# Tuning a minibinder against a GNAT acetyltransferase

The target is a GNAT family acetyltransferase from Eubacteriales, or possibly one domain of it: MRIRSMESKDIAAVRELIDYCKPLDLHTPFTYWILSEYFNNTCFVLEDEDEIVGYTGGMKSSSMDRTFYLWQIGLMPDYRGKGYFNMLMDQIINEVKAIGCKFLEFSVLSDNYQSINAFSNYAKKKGLPIEKRGSLSFYDKLTDEECKEDIYRISL

The starting minibinder has 79 residues: MRKRIRVVFRGASEEVKESIKESVREYAERQNADYTSSDDEVVIDFDADDEDEMYLFADSLNADEVEEDEDGNFTLYID

This is the structural model for those sequences.
């Protein structure tokens, strides 16, 4: 098992992995190419003998001072419940600190208790403050869906 | 399928213990689980209808060591 920066050769495998990670949104191949090309230093894959089995990625905000947004984190089903979430979090937290951020933010659906608990327990174990910073609610006319996301901030 | 998840604290701070016990209690309520707790251990027994959710729950505890037996029962160690 090893963690490395995402490369453009990984796009297909990362998209397949994200498709197994409901409720994470599966974005276009071009979205992941942008991440691999322009944000690869903050996007990581977990490999098991050349097979991509985990992903986490995000970007530093251009408008919020020293703030990083963790966009997605996920594992293939057979790799869940085994401590690999912690490995991915350690990797991205260390890089986020190294690039000078003081805050890591993420958003989750308001009823996604598993994800909220995963981040909260991780933060508390590392002695890092975590707080709910706000909420987003919007109606998407194209899908006829209402989205309700809670926004959390971990202080690094 | 009937599953057991056992969480063992091996020197975790009281803040960490409380946070993890709360996560376990929340999950146990949603699963209608049998729940037992002591100072250094929490055990739940339940019918796991959604195994994917169970594995995500296990990830949410941020365990330092994870053991899974032949029947898919977990022991999670929190340092």
């Amino acid at each position: 098992m090893r963690i490395r920066s995402m490369e453009s050769k990984d796009i297909a495998a990362v998209r397949e992995l994200i498709d197994y990670c409901k409720p994470l949104d599966l974005h276009t191949p071009f979205t992941y190419w942008i991440l691999s090309e322009y944000f690869n230093n903050t996007c990581f894959v977990l490999e098991d003998e050349d097979e991509i089995v985990g992903y986490t990625g995000g970007m530093k905000s251009s408008s919020m001072d020293r703030t990083f947004y963790l966009w997605q984190i996920g594992l293939m089903p057979d790799y869940r419940g085994k401590g690999y979430f912690n490995m991915l979090m350690d990797q991205i937290i260390n890089e986020v600190k190294a690039i000078g951020c003081k805050f890591l933010e993420f958003s989750v659906l308001s009823d996604n208790y598993q994800s909220i608990n995963a981040f909260s327990n991780y933060a508390k174990k590392k002695g890092l403050p975590i707080e709910k910073r706000g909420s987003l609610s919007f109606y998407d006319k194209l899908t006829d869906e209402e989205c309700k996301e809670d926004i959390y901030r971990i202080s690094l | 399928m009937r599953k057991r998840i056992r969480v063992v604290f091996r020197g975790a701070s009281e803040e960490v213990k409380e946070s993890i016990k709360e996560s376990v209690r929340e999950y146990a309520e949603r699963q209608n689980a049998d729940y037992t707790s002591s100072d250094d251990e929490v055990v739940i027994d339940f019918d796991a209808d959604d195994e994917d959710e169970m594995y995500l729950f296990a990830d949410s505890l941020n365990a330092d060591e994870v053991e899974e037996d032949e029947d898919g029962n977990f022991t999670l160690y929190i340092d």

The site spans a target loop, R80 to G83, and helical stretches carrying F85, N86 and Y113 through K125. Below, residues numbered 80 or higher are the target's, and the rest are the binder's.

Every structure and binding outcome here is computed rather than measured. Each design mutates the best one so far, called the reference.

## 1. A to V at position 58

A58, in the binder's second helix, only grazes target G81. Per the model, binding moves upward from the start, making this the reference. V58 rests against G81, probably filling space that glycine leaves open.

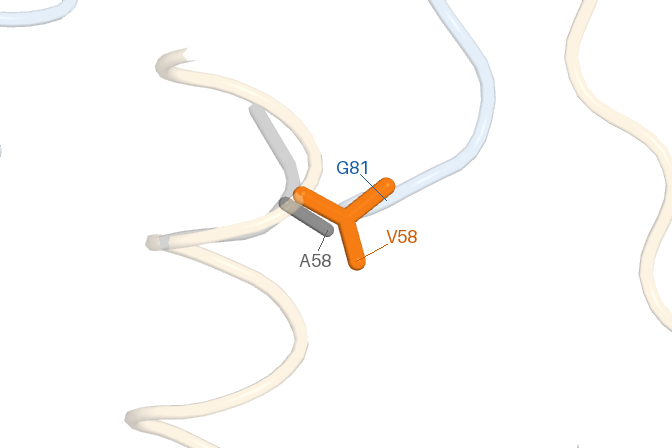
A (gray) to V (orange) at position 58, with target G81 (blue). Here and below, any dashes link polar atoms that lie close in one sampled model; some don't hold up in repeat predictions, and the text doesn't count them.

## 2. E to D at position 53

E53, in the same helix, hardly reaches target Q114. Predicted binding is on par with the reference, so E53 stays. D53 hydrogen-bonds to Q114 through backbone and side chain, but N62 loses its packing against K125, perhaps cancelling the gain.

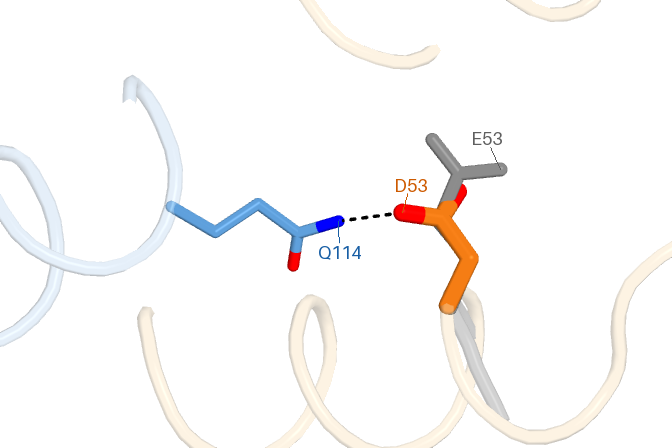
E to D at position 53, with target Q114.

## 3. E to N at position 26

E26, in the first helix, hydrogen-bonds to target N117. The mutation appears to impair modelled binding. N26 makes no lasting contact, likely because it is too short.

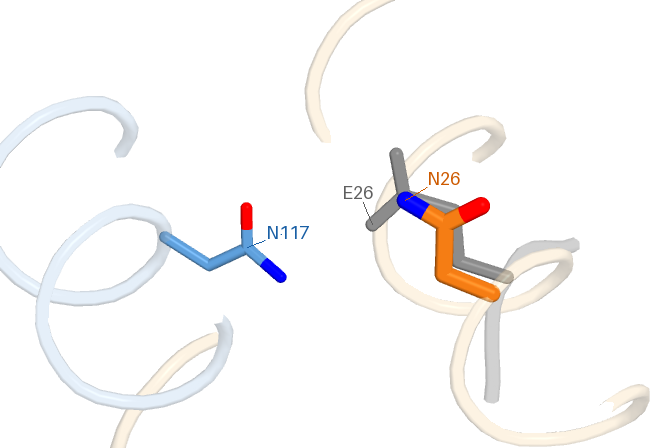
E to N at position 26, with target N117.

## 4. S to Y at position 23, V to T at position 66

First-helix S23 touches target N117 and hydrogen-bonds to N121, while V66, in the fourth strand, leans on K82. Per the model, binding moves sharply downward. T66 gains hydrogen bonds to G81, but Y23 lacks the N121 bond, and E26, L56 and D59 lose contacts. Either mutation could be responsible.

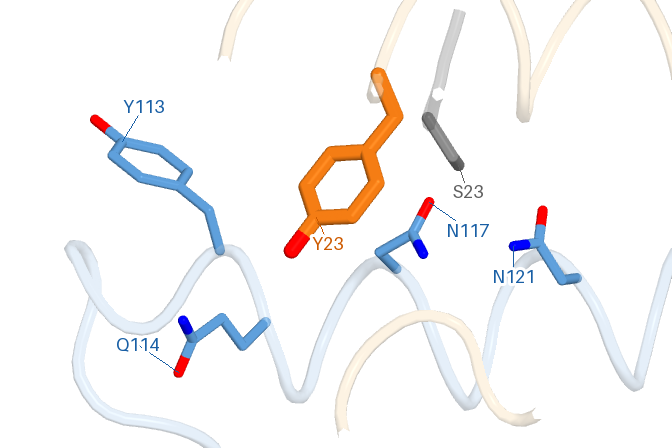
S to Y at position 23, with target N117 and N121.

## 5. E to Y at position 15

E15, in the first helix, brushes target K124. Predicted binding is worse than the reference's. Y15 lies against K124, but packing is lost between S23 and N117 and between N62 and K125, apparently a poor trade.

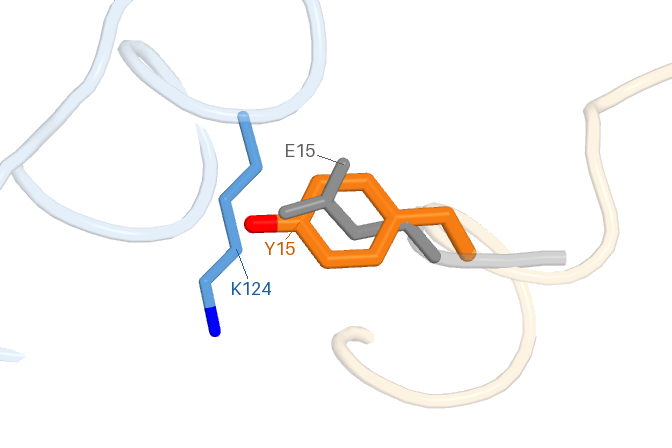
E to Y at position 15, with target K124.

## 6. S to D at position 19

First-helix S19 hydrogen-bonds to target N121 and touches K124. The mutation appears to impair modelled binding severely. No reliable pose emerges; perhaps a carboxylate fits poorly here despite the nearby lysine.

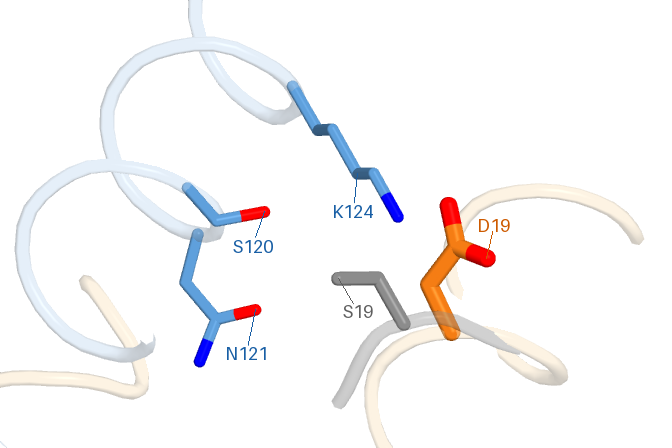
S to D at position 19, with target S120, N121 and K124.

## 7. S to F at position 19

An aromatic ring now replaces the serine that meets N121 and K124. Per the model, binding drops steeply, and the binder's placement is uncertain. Together with the aspartate result, this suggests that serine's small size or hydroxyl matters.

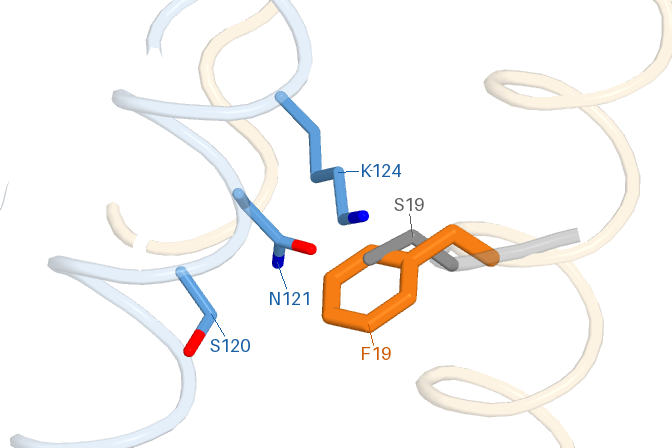
S to F at position 19, with target S120, N121 and K124.

## 8. L to I at position 61, D to E at position 79

Second-helix L61 skims target N121, and terminal D79 skims K125. Predicted binding is worse than the reference's. Both replacements stay peripheral. N62 trades packing on K125 for N86, and I20 leaves N121, hinting at a small shift in fit.

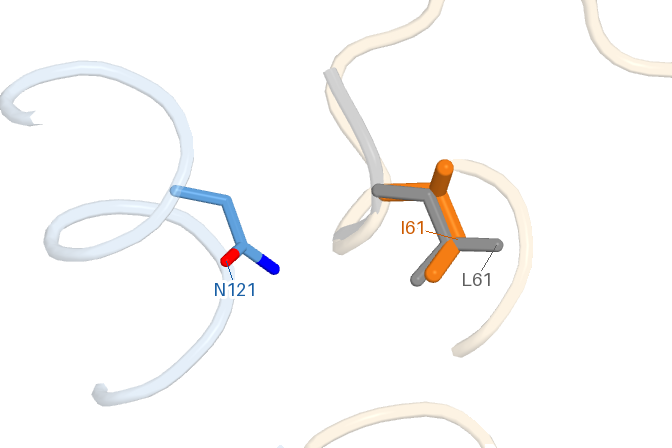
L to I at position 61, with target N121.

## 9. R to H at position 2, S to N at position 23

R2, in the first strand, has no stable target contact; S23 meets N117 and N121. The pair appears to impair modelled binding. H2 stays uninvolved, N23 keeps serine's contacts, and S19 gains a hydrogen bond to K124. The cost may lie in E26 losing its N117 bond and N62 its K125 packing.

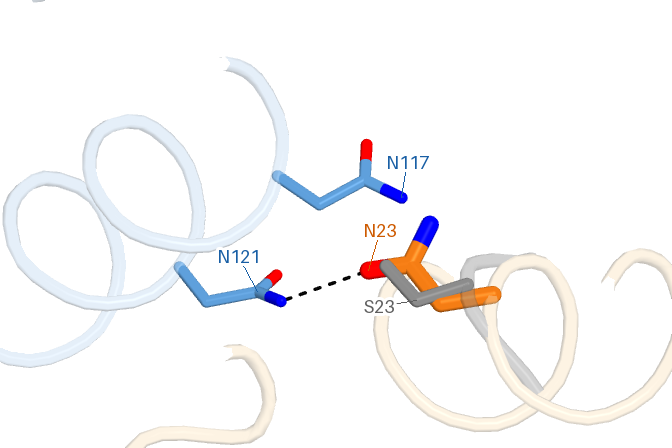
S to N at position 23, with target N117 and N121.

## 10. L to Q at position 61, N to Q at position 62

L61 scarcely meets target N121, while loop residue N62 hydrogen-bonds to N86 and nestles against N121, Y122 and K125. Per the model, binding moves far downward. Without a dependable pose, contacts cannot explain the drop.

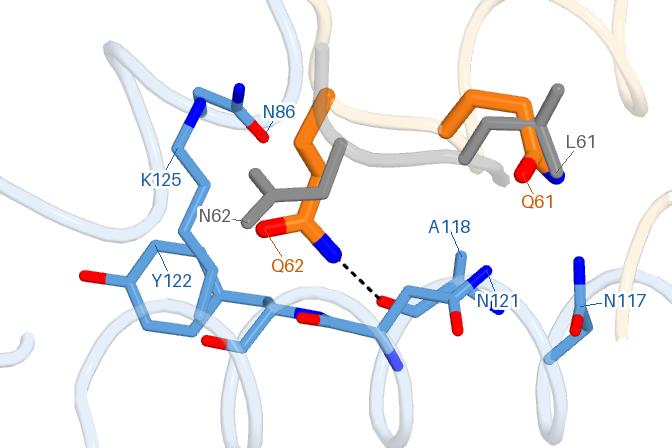
L to Q at position 61 and N to Q at position 62, with target N86, N121, Y122 and K125.

## 11. S to Y at position 60

Second-helix S60 sits against target N117 and A118, its backbone bonding to N121. Predicted binding is far worse than the reference's. Y60 reaches F85, Q114 and A118, and its neighbors add contacts, but A63 loses its backbone bond to N86. The ring may wedge the binder out of position.

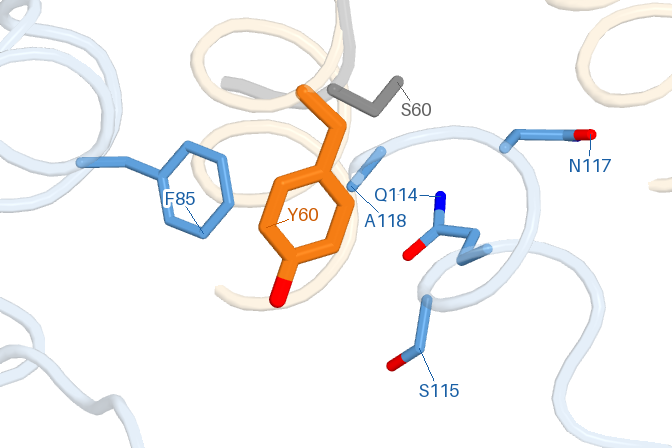
S to Y at position 60, with target F85, Q114, N117 and A118.

## 12. E to L at position 68

E68, in the fourth strand, forms a salt bridge with target K82. The mutation appears to weaken modelled binding. Uncharged L68 finds no steady partner, so the lost bridge is the likely cause.

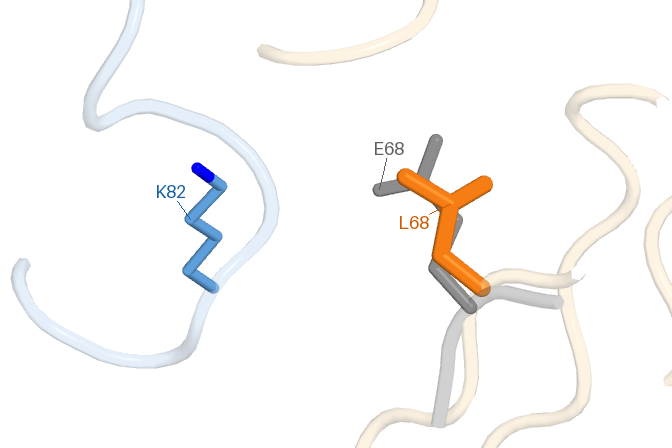
E to L at position 68, with target K82.

## 13. F to K at position 57, D to K at position 64

The backbone of second-helix F57 hydrogen-bonds to target Q114, and fourth-strand D64 forms a salt bridge with K125. Per the model, binding plunges, leaving no trustworthy pose. K64 may repel K125, though position 57 could also contribute.

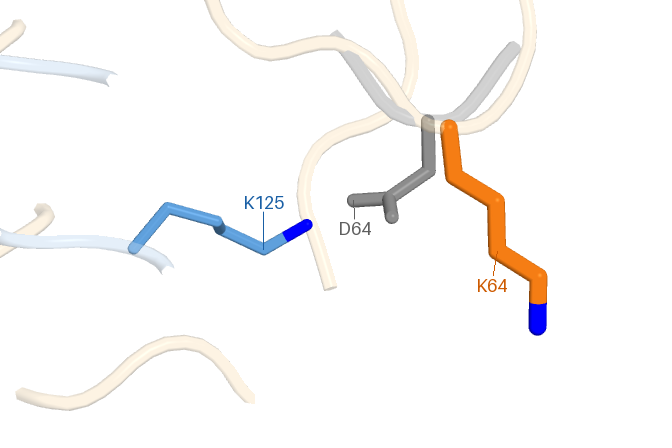
D to K at position 64, laid onto the reference's pose, with target K125.

## 14. S to N at position 23

S23, the partner of N117 and N121, now changes alone. Predicted binding is far worse than the reference's. As in design 9, N23 keeps both contacts and S19 bonds to K124, while E26 loses N117. That bond also vanishes in the tyrosine design, suggesting that larger residues here disturb it. The contacts don't explain why design 9 suffers less.

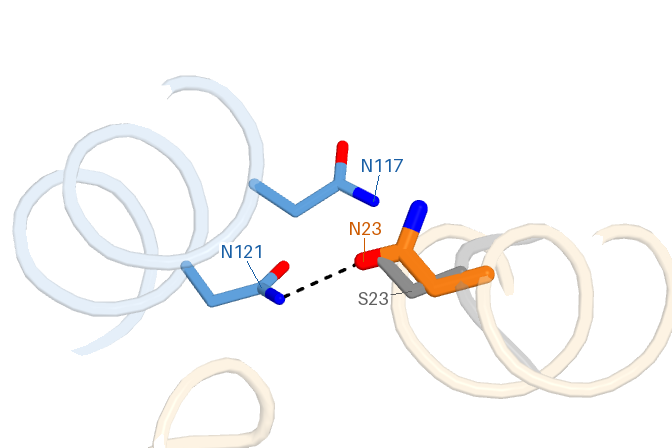
S to N at position 23, with target N117 and N121.

## 15. E to V at position 15, L to F at position 56

E15 lightly touches target K124, and second-helix L56 rests on R80. The pair appears to impair modelled binding greatly. The pose is too uncertain to show why, or which mutation matters.

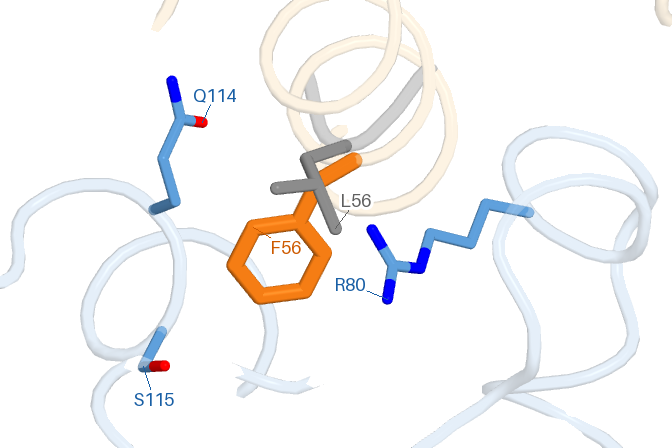
L to F at position 56, with target R80, Q114 and S115.

## 16. R to S at position 30, D to Q at position 64

First-helix R30 grazes target Y113 and Q114, while D64 pairs with K125. Per the model, binding moves far downward, with no clear pose. As in design 13, losing the negative charge is a plausible cause, but it is never tested alone.

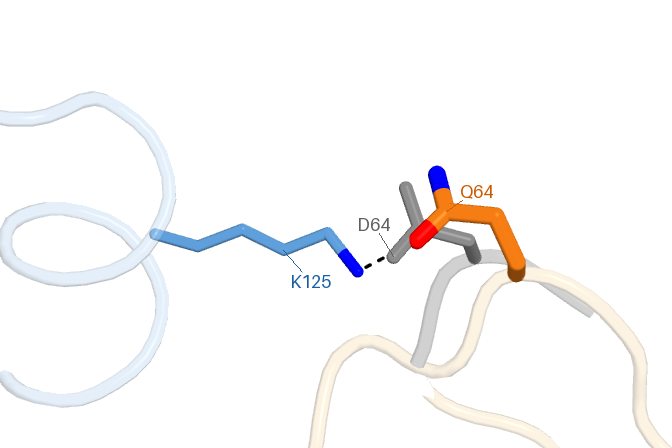
D to Q at position 64, with target K125.

## 17. V to M at position 58

V58, carried forward from design 1, sits against target G81. Predicted binding is better than the reference's, and this design takes over. M58 touches the same glycine; its longer, flexible side chain may cover the exposed backbone more fully.

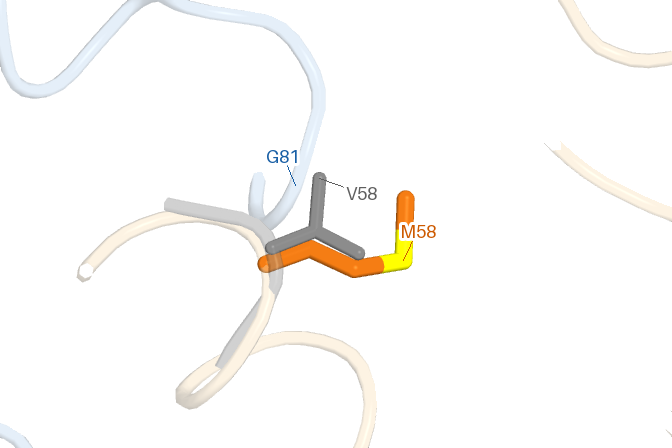
V to M at position 58, with target G81.

## 18. N to A at position 62, A to P at position 63

Both loop residues hydrogen-bond to target N86, and N62 also contacts N121, Y122 and K125. The pair appears to improve modelled binding and is kept. A62 retains those partners, bonding to N86 and K125 through its backbone, and P63 keeps the N86 bond. S60 gains contact with Q114, while D59 loses F85. Proline may stiffen the loop in a useful shape, but neither mutation can be credited alone.

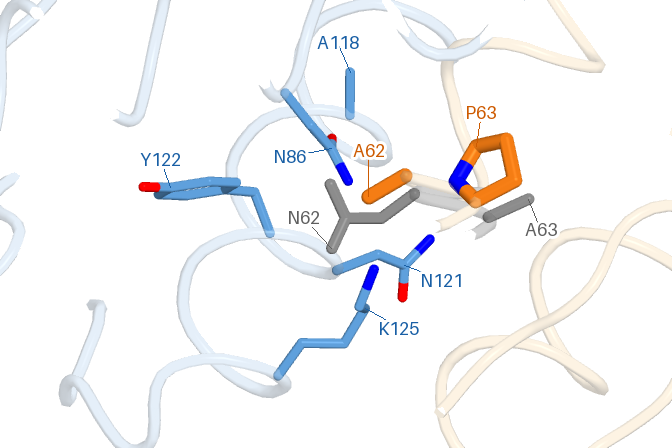
N to A at position 62 and A to P at position 63, with target N86, N121, Y122 and K125.

## What this target wants

Design 18, carrying M58, A62 and P63, is the best overall, with a confidently modelled interface and far better predicted binding than the start: MRKRIRVVFRGASEEVKESIKESVREYAERQNADYTSSDDEVVIDFDADDEDEMYLFMDSLAPDEVEEDEDGNFTLYID

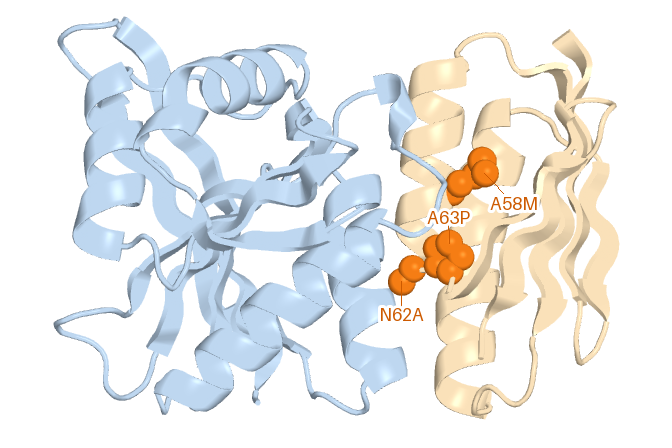
The final complex, with the target pale blue, the binder pale orange and mutated side chains as orange spheres.

The predictions favor a larger hydrophobic side chain at binder position 58, over target G81: methionine ahead of valine, and valine ahead of alanine. They also favor A62 with P63, a loop whose backbone supplies the hydrogen bonds to target N86 and K125.

Facing target N117 and N121, they prefer small serines at positions 19, 23 and 60, and glutamate's reach at 26. Acidic residues suit the target's lysines: E68 for K82 and, less certainly, D64 for K125.

The predictions argue against enlarging those serines, removing those acids or placing tyrosine at position 15, even when the new side chain adds contacts of its own.